Mutating a minibinder against a DUF5615 domain-containing protein

The target, a DUF5615 domain-containing protein from the Bacteroidota/Chlorobiota group: MRVLVDAHLPKRLSEFLSTHEIESKHTLELPKKNATPDSEIIQTADQEERIVISKDRDFLDNYILDGSPEKLLIVSTGNINNQNLIRLFKNNLETLKSLFEENSVIEINEEEIRVHY

The starting binder, 67 residues long: MRIIYLNQSFRARLIRAMEDLARVDGKDAREIAEALKRGEDAPALIREYARFHPSDRRALLAIARSQ

Structure prediction before any mutation:
């Protein structure tokens, strides 16, 4: 499982995933960093076979209309500190891995996991 | 943690929308509705229909996002 974490999520999340056998990039590692447009995030992720992880529902709209990114995790937690965000991922990481074997678009918040597509 | 699968509700709404469109200008929308009923891939069918019917893109997105 390989991921690209969007700039609106903390780099600390990307670092946590990397220590848990998930190859992770963060948008800050890209040449344009925080100025990277969504189209370049999508292109990079799909070329490198990475799941896009983002809070931005514009990626969901793009999946519906254009079929990209090929795999998307939407984080809909609202305001959340880094410790609780990392705990959320730690507690659900194996479930998310299993779900992405058969699904393309998943959403997670503190209450539930939603399988869109 | 609770896992909720949203795709059945979306499929049902999309079938209804395609049947409504089929009453007005019917062949493509009817074909999509029948493919949806057979269980074919709903995102792919939306994209196919929207490619030939771009004026419907906003309405189809609204259906896909309503959950």
């Amino acid at each position: 499982m390989r991921v690209l974490v969007d700039a609106h999520l903390p780099k600390r999340l990307s670092e946590f995933l990397s220590t848990h056998e998930i190859e992770s990039k963060h948008t800050l590692e890209l040449p344009k960093k925080n100025a990277t447009p969504d189209s370049e995030i999508i292109q990079t992720a799909d070329q490198e076979e990475r799941i896009v992880i983002s809070k931005d529902r514009d990626f969901l709209d793009n999946y519906i209309l254009d079929g990209s990114p090929e795999k998307l995790l939407i984080v809909s937690t609202g305001n959340i500190n880094n410790q609780n965000l990392i705990r959320l991922f730690k507690n659900n990481l194996e479930t998310l891995k299993s779900l992405f074997e058969e699904n393309s678009v998943i959403e997670i918040n503190e209450e539930e996991i939603r399988v869109h597509y | 943690m609770r896992i909720i699968y949203l795709n059945q509700s979306f499929r049902a709404r999309l079938i209804r929308a395609m049947e409504d469109l089929a009453r007005v200008d019917g062949k493509d929308a009817r074909e999509i509705a029948e493919a949806l009923k057979r269980g074919e891939d709903a995102p792919a069918l939306i994209r196919e229909y929207a490619r030939f019917h771009p004026s419907d893109r906003r309405a189809l997105l609204a259906i896909a996002r309503s959950q």

The site has two parts. The binder's N-terminal strand pairs with the target strand running from Glu112 to Tyr117, while its third and fourth helices meet a target helix carrying Asp61, Tyr63, Ile64, Leu65 and Asp66. Every structure and every change in binding here is computed rather than measured.

Trial 1 is P43L, in the binder's third helix. Given this mutation, the model would expect improved binding. Proline touches the target's Tyr63 and Tyr117; leucine keeps both and adds Ile64, which the binder's Arg47 now also packs against and hydrogen-bonds to at the backbone. The longer side chain probably fills this hydrophobic patch more fully. P43L becomes the running best.

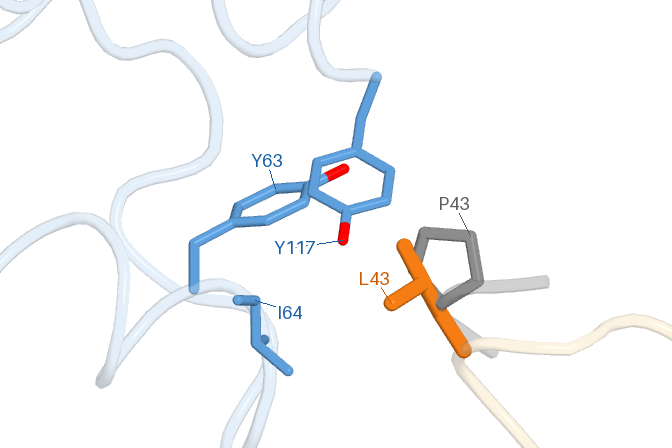
P43L beside the target's Tyr63, Ile64 and Tyr117, with the old side chain gray, the new one orange and target residues blue. In every panel, a dashed line is a polar contact in that particular model; the text counts only contacts that most of the models share.

Trial 2 is M1L+R2K+I3S+R47V. This variant is predicted to bind the target far worse, and it has no reliable docked arrangement. The first three mutations alter the segment lying along the target's Ile113, and the fourth removes the arginine that reaches the target helix. Both parts of the site are affected, so I can't blame any one mutation. The set is dropped.

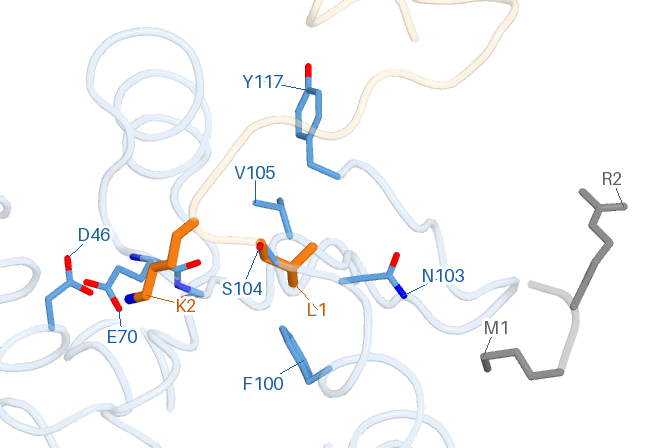
M1L and R2K, with the variant laid onto the earlier pose and target residues including Phe100, Asn103 and Tyr117.

Trial 3 is I46L, also in the third helix. Here the binder ends up binding far better in the prediction. Isoleucine only grazes the target's Ile64 and Leu65, whereas leucine settles against Ile64. Elsewhere, the binder's Asn7 gains hydrogen bonds to the target's His116 backbone and to Tyr117. Moving the side chain's branch one carbon outward plausibly lets the helix seat better. I46L is carried forward.

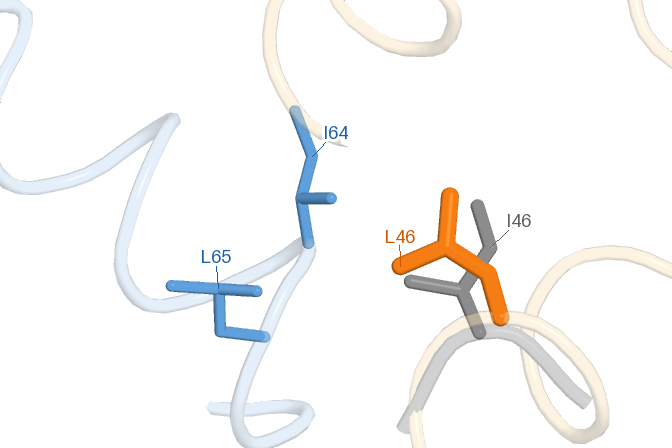
I46L with the target's Ile64 and Leu65.

Trial 4 is F52R. The way I see it, this is a non-event for predicted binding. Neither side chain keeps steady contact with the target from this spot on the third helix, which may be why such a drastic change in chemistry passes unnoticed. The running best stands.

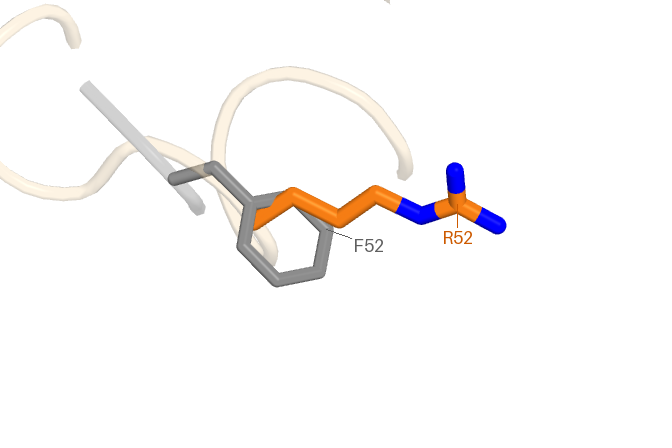
F52R, with no target residue close enough to draw.

Trial 5 is L43V. Predicted binding of this binder to the target drops sharply. Valine still touches the target's Ile64 and Tyr117 but loses Tyr63, and the binder's Asn7 lets go of His116 and Tyr117. Valine seems too short to span the patch, and it is also a poorer helix former. Leu43 stays.

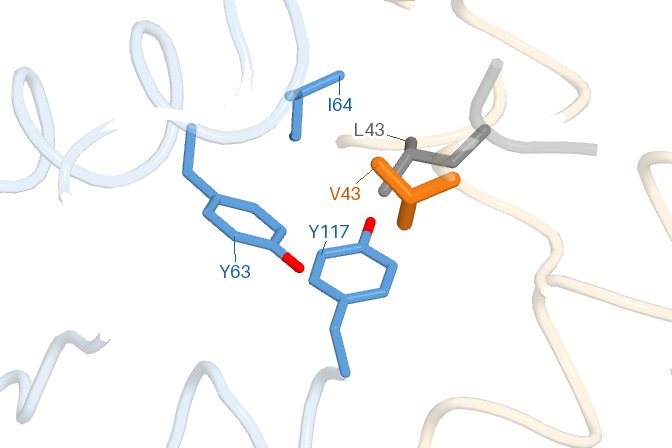
L43V with the target's Tyr63, Ile64 and Tyr117.

Trial 6 is L43Y. Introduced into the running best, it produces a large predicted loss in binding. Of leucine's target partners, tyrosine keeps Tyr117 and gives up Tyr63 and Ile64. Together with valine, this suggests that shape matters more than sheer bulk, since a flat ring cannot lie where leucine's forked tip does. Leu43 stays again.

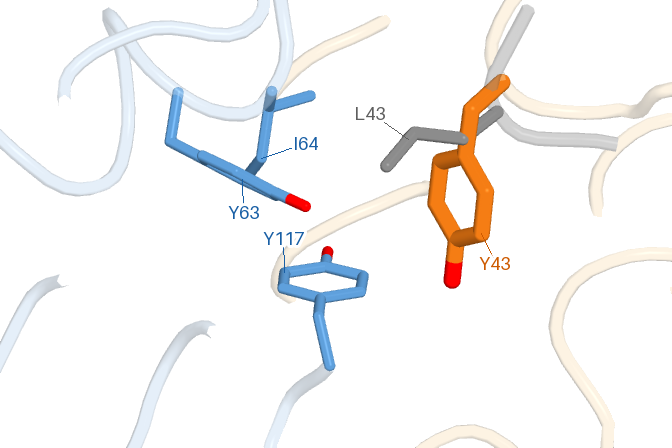
L43Y with the target's Tyr63, Ile64 and Tyr117.

Trial 7 is L6G+L43Q+L61M+S66Q. Given these mutations, the model would expect greatly diminished binding, and it cannot place the binder with confidence. Three interface leucines go at once: Leu6 from the target's Arg114 and His116, Leu43 from the tyrosine patch, and Leu61 from Asp61, Ile64 and Leu65. The binder's Ser66 has no steady contact to lose. Weaker hydrophobic packing is a likely cause, though the effects can't be separated. None is kept.

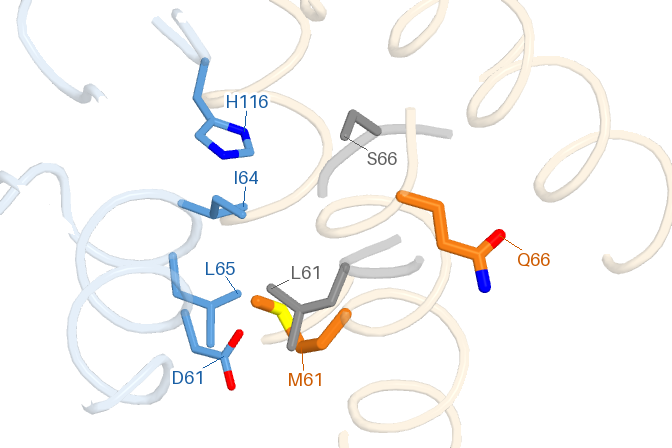
L61M and S66Q with the target's Asp61, Ile64, Leu65 and His116.

Trial 8 is A44E. This variant is predicted to bind the target far worse, with no trustworthy pose. Ala44 sits next to Leu43 in the binder's third helix but has no steady target contact itself, so the contacts don't explain the result. The running best keeps its alanine.

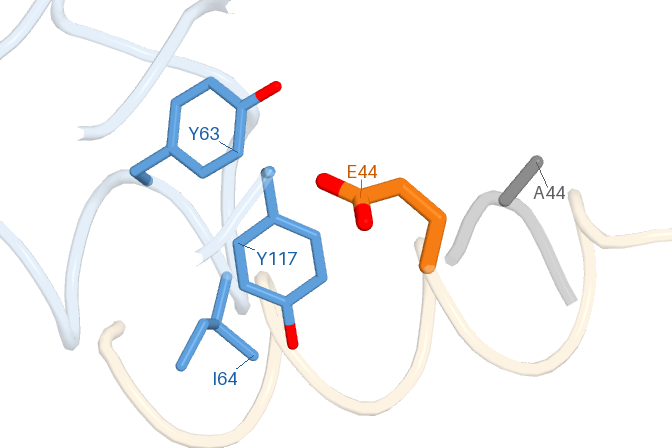
A44E, with the variant laid onto the earlier pose near the target's Tyr63, Ile64 and Tyr117.

Trial 9 is I3Y+Y5F+N7M+F10L. With these, the binder ends up with far worse predicted binding. All four new side chains merely brush the target. Position 5 loosens from the target's Val115, position 10 from Tyr117, and methionine loses Asn7's hydrogen bonds to His116 and Tyr117. The binder's Met1 also leaves Glu110. I read this as a general loosening along the target strand, with no single culprit shown. The set is dropped.

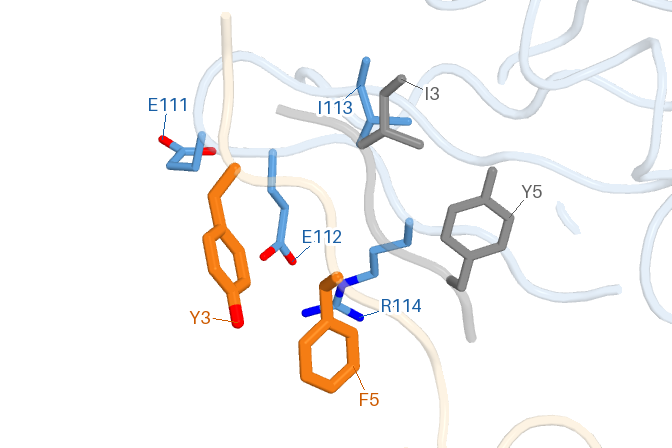
I3Y and Y5F, with the old binder laid onto the new pose beside the target's Glu111, Glu112, Ile113 and Arg114.

Trial 10 is A44E+F52R+D56Y+A59L. To my eye, this is a gain for predicted binding. None of these positions holds a steady target contact before or after. The binder's Arg57 does gain a salt bridge to the target's Asp66, while Asn7 loses its hydrogen bond to Tyr117. The effect may be indirect, through how the binder's helices sit. A44E alone was very costly and F52R alone neutral, so context evidently matters, and no one mutation earns the credit. All four join the running best.

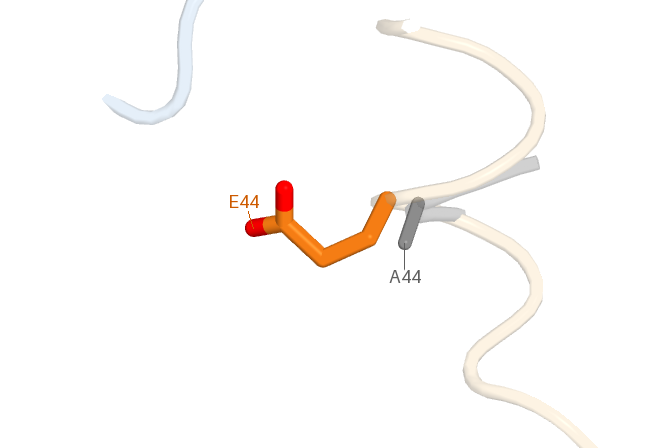
A44E, with no target residue near enough to be shown.

Trial 11 is R47L. Modelled binding to the target drops steeply. Arginine hydrogen-bonds to the backbone of the target's Tyr63 and Ile64 and lies against Ile64, Leu65 and Gly67. Leucine holds none of this. The binder shifts, pulling Leu43 off Ile64 and Tyr117, and new contacts such as its Asp20 on Ile64 don't compensate. The end of a helix exposes backbone carbonyls, which likely suit arginine's hydrogen-bond donors and get nothing from leucine. Arg47 stays.

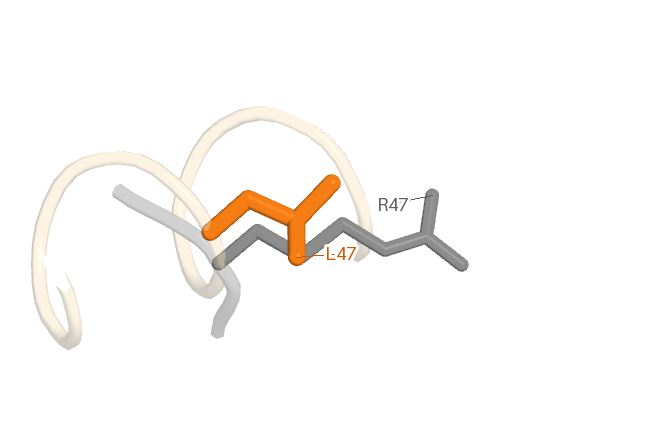
R47L, with the old binder laid onto the new pose and no target residue close enough to draw.

Trial 12 is Y5F, in the binder's strand. Introduced into the running best, it produces no net change in predicted binding. Both rings rest on the target's Val115, which the binder's Leu6 now touches too. The hydroxyl appears dispensable, so Y5F by itself is an unlikely explanation for trial 9. Tyr5 is retained.

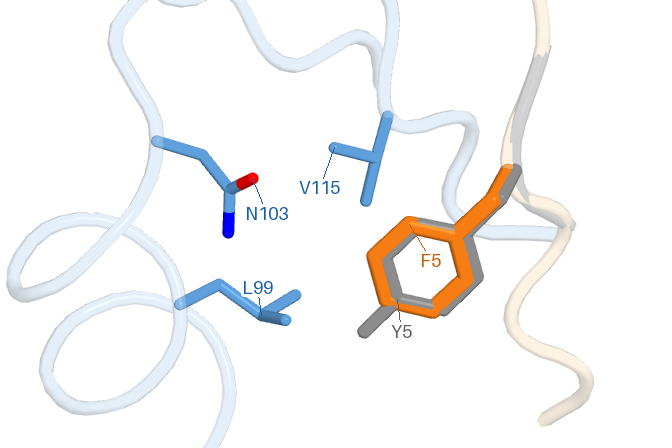
Y5F with the target's Leu99, Asn103 and Val115.

Trial 13 is L61Y, in the binder's fourth helix. Given this mutation, the model would expect much weaker binding. Tyrosine keeps the target's Ile64 and Leu65 but loses Asp61. The binder's Leu46 also comes off Ile64, and its Arg57 loses the salt bridge to Asp66. The larger ring probably crowds the space between the helices and disturbs its neighbours. Leu61 stays.

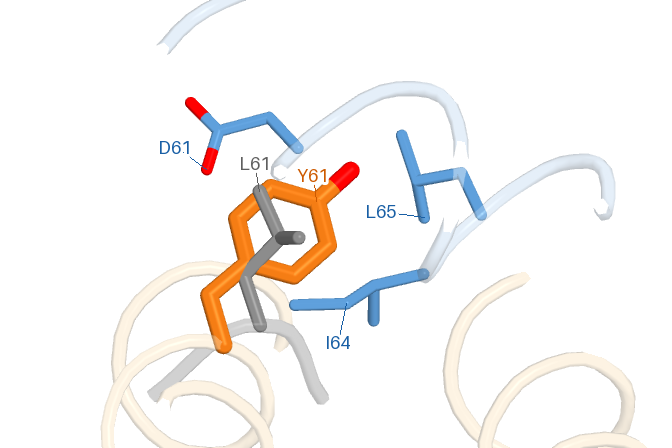
L61Y with the target's Asp61, Ile64 and Leu65.

Trial 14 is R57S, on the same helix. This variant is predicted to bind the target about as well. Serine still touches the target's Leu65 but cannot bridge to Asp66, while the binder's Asn7 regains its hydrogen bond to Tyr117 and Phe10 packs there. Either the salt bridge is worth little or these gains offset it, which makes it a doubtful explanation for trial 10. The running best is unchanged.

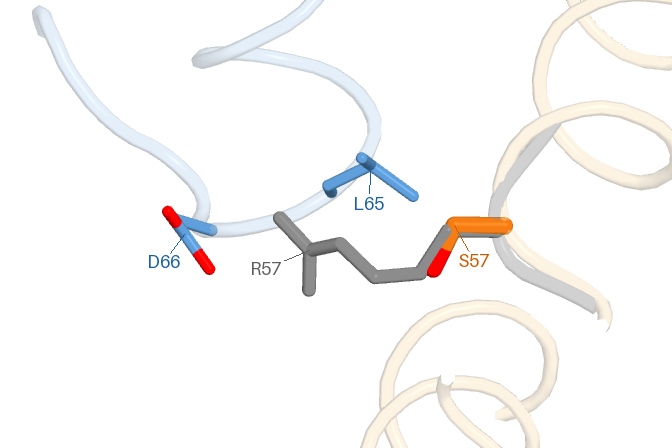
R57S with the target's Leu65 and Asp66.

Trial 15 is L43P, restoring the starting residue. The binder ends up binding worse in the model. Proline now touches only the target's Tyr117, losing Tyr63 and Ile64, and the binder's Arg47 stops packing on Ile64. This mirrors trial 1 and suggests that leucine's reach still matters after the intervening changes. Leu43 stays.

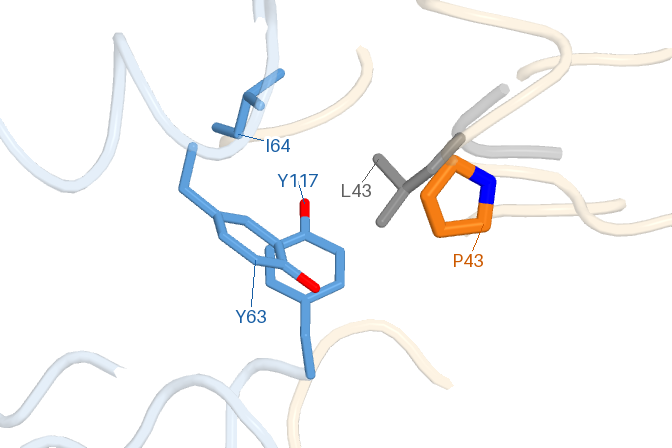
L43P with the target's Tyr63, Ile64 and Tyr117.

Trial 16 is R65D, near the binder's C terminus. As I see it, predicted binding is essentially untouched. Arginine packs against the target's Asp61 and forms a salt bridge with it; aspartate makes no steady contact, though the binder's Asn7 recovers its hydrogen bond to Tyr117. A charge pair on a loose tail may be worth little in water. Arg65 is retained.

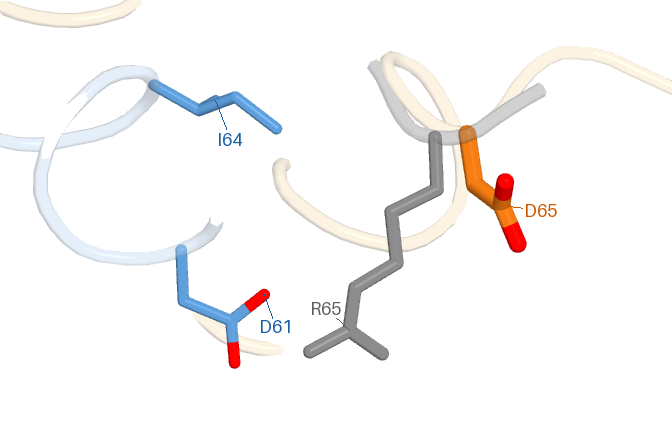
R65D with the target's Asp61 and Ile64.

Trial 17 is R47K. Expected binding to the target falls a long way. Lysine touches the target's Leu65 and Asp66 but loses the backbone hydrogen bonds to Tyr63 and Ile64, and the binder's Arg57 loses its salt bridge. Positive charge alone is apparently not enough. As the leucine result also suggests, this spot seems to need arginine's broad guanidinium group, which can serve neighbouring carbonyls together. Arg47 stays.

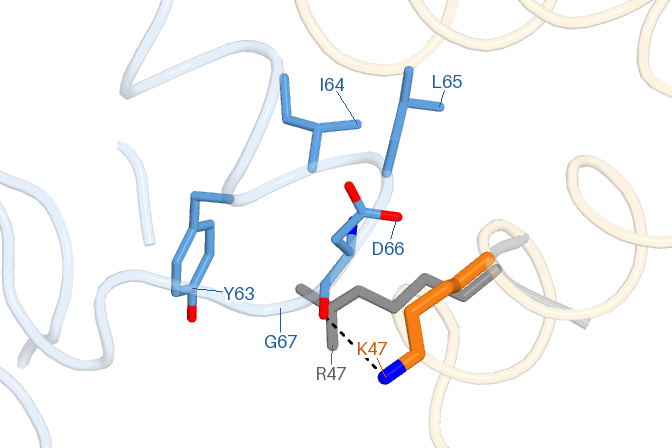
R47K with the target's Tyr63, Ile64, Leu65, Asp66 and Gly67.

Trial 18 is I3L+R57K+L61A+R65L. Introduced into the running best, these produce a predicted loss in binding. Leu3 packs on the target's Leu99 and Ile113, which isoleucine only grazed, and Leu65 of the binder trades the Asp61 salt bridge for contact with Leu60 and Ile64. Lys57 loses the bridge to Asp66, and Ala61 keeps only the target's Leu65. Since each salt bridge could be removed singly at no clear cost, I suspect the lost packing at position 61, but this trial doesn't isolate it. The set is dropped.

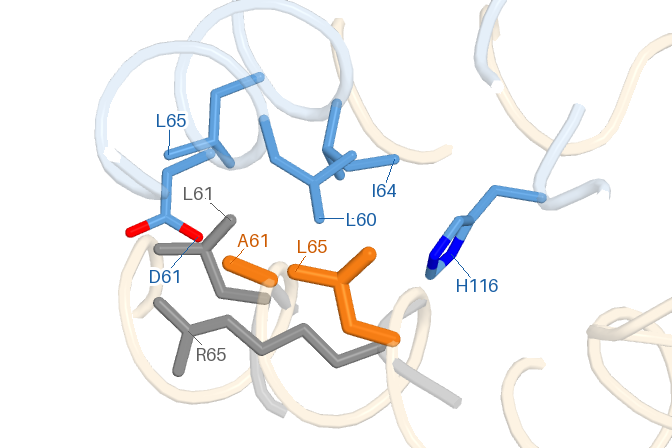
R65L and L61A with the target's Leu60, Asp61, Ile64, Leu65 and His116.

The overall best is the design from trial 10, carrying P43L+A44E+I46L+F52R+D56Y+A59L. It is predicted to bind far better than the start, with a confidently modelled interface.

Its sequence: MRIIYLNQSFRARLIRAMEDLARVDGKDAREIAEALKRGEDALELLREYARRHPSYRRLLLAIARSQ

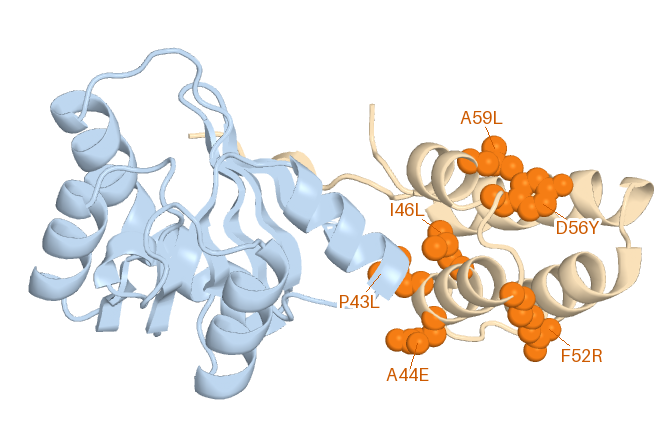
The whole final complex, with the target pale blue, the binder pale orange and side chains that differ from the start as orange spheres.

For this target, the predictions favor a binder that pairs with the exposed strand and wraps aliphatic side chains around the helix at Ile64. The binder's first seven residues cover the strand, with backbone hydrogen bonds to the target's Ile113, Val115 and His116, and either tyrosine or phenylalanine at position 5. On the helical side they favor leucine at binder position 43 to span Tyr63, Ile64 and Tyr117, leucine at 46 and 61 against Ile64, and arginine at 47 to bond to the target's backbone.

They argue against proline, valine or tyrosine at 43, tyrosine at 61, leucine or lysine at 47, and rewriting several N-terminal residues together. Glu44 fares well only alongside the other changes it came with. The salt bridges from binder positions 57 and 65 each look optional, so the predictions put close-fitting leucines and Arg47's hydrogen bonds ahead of charge pairing.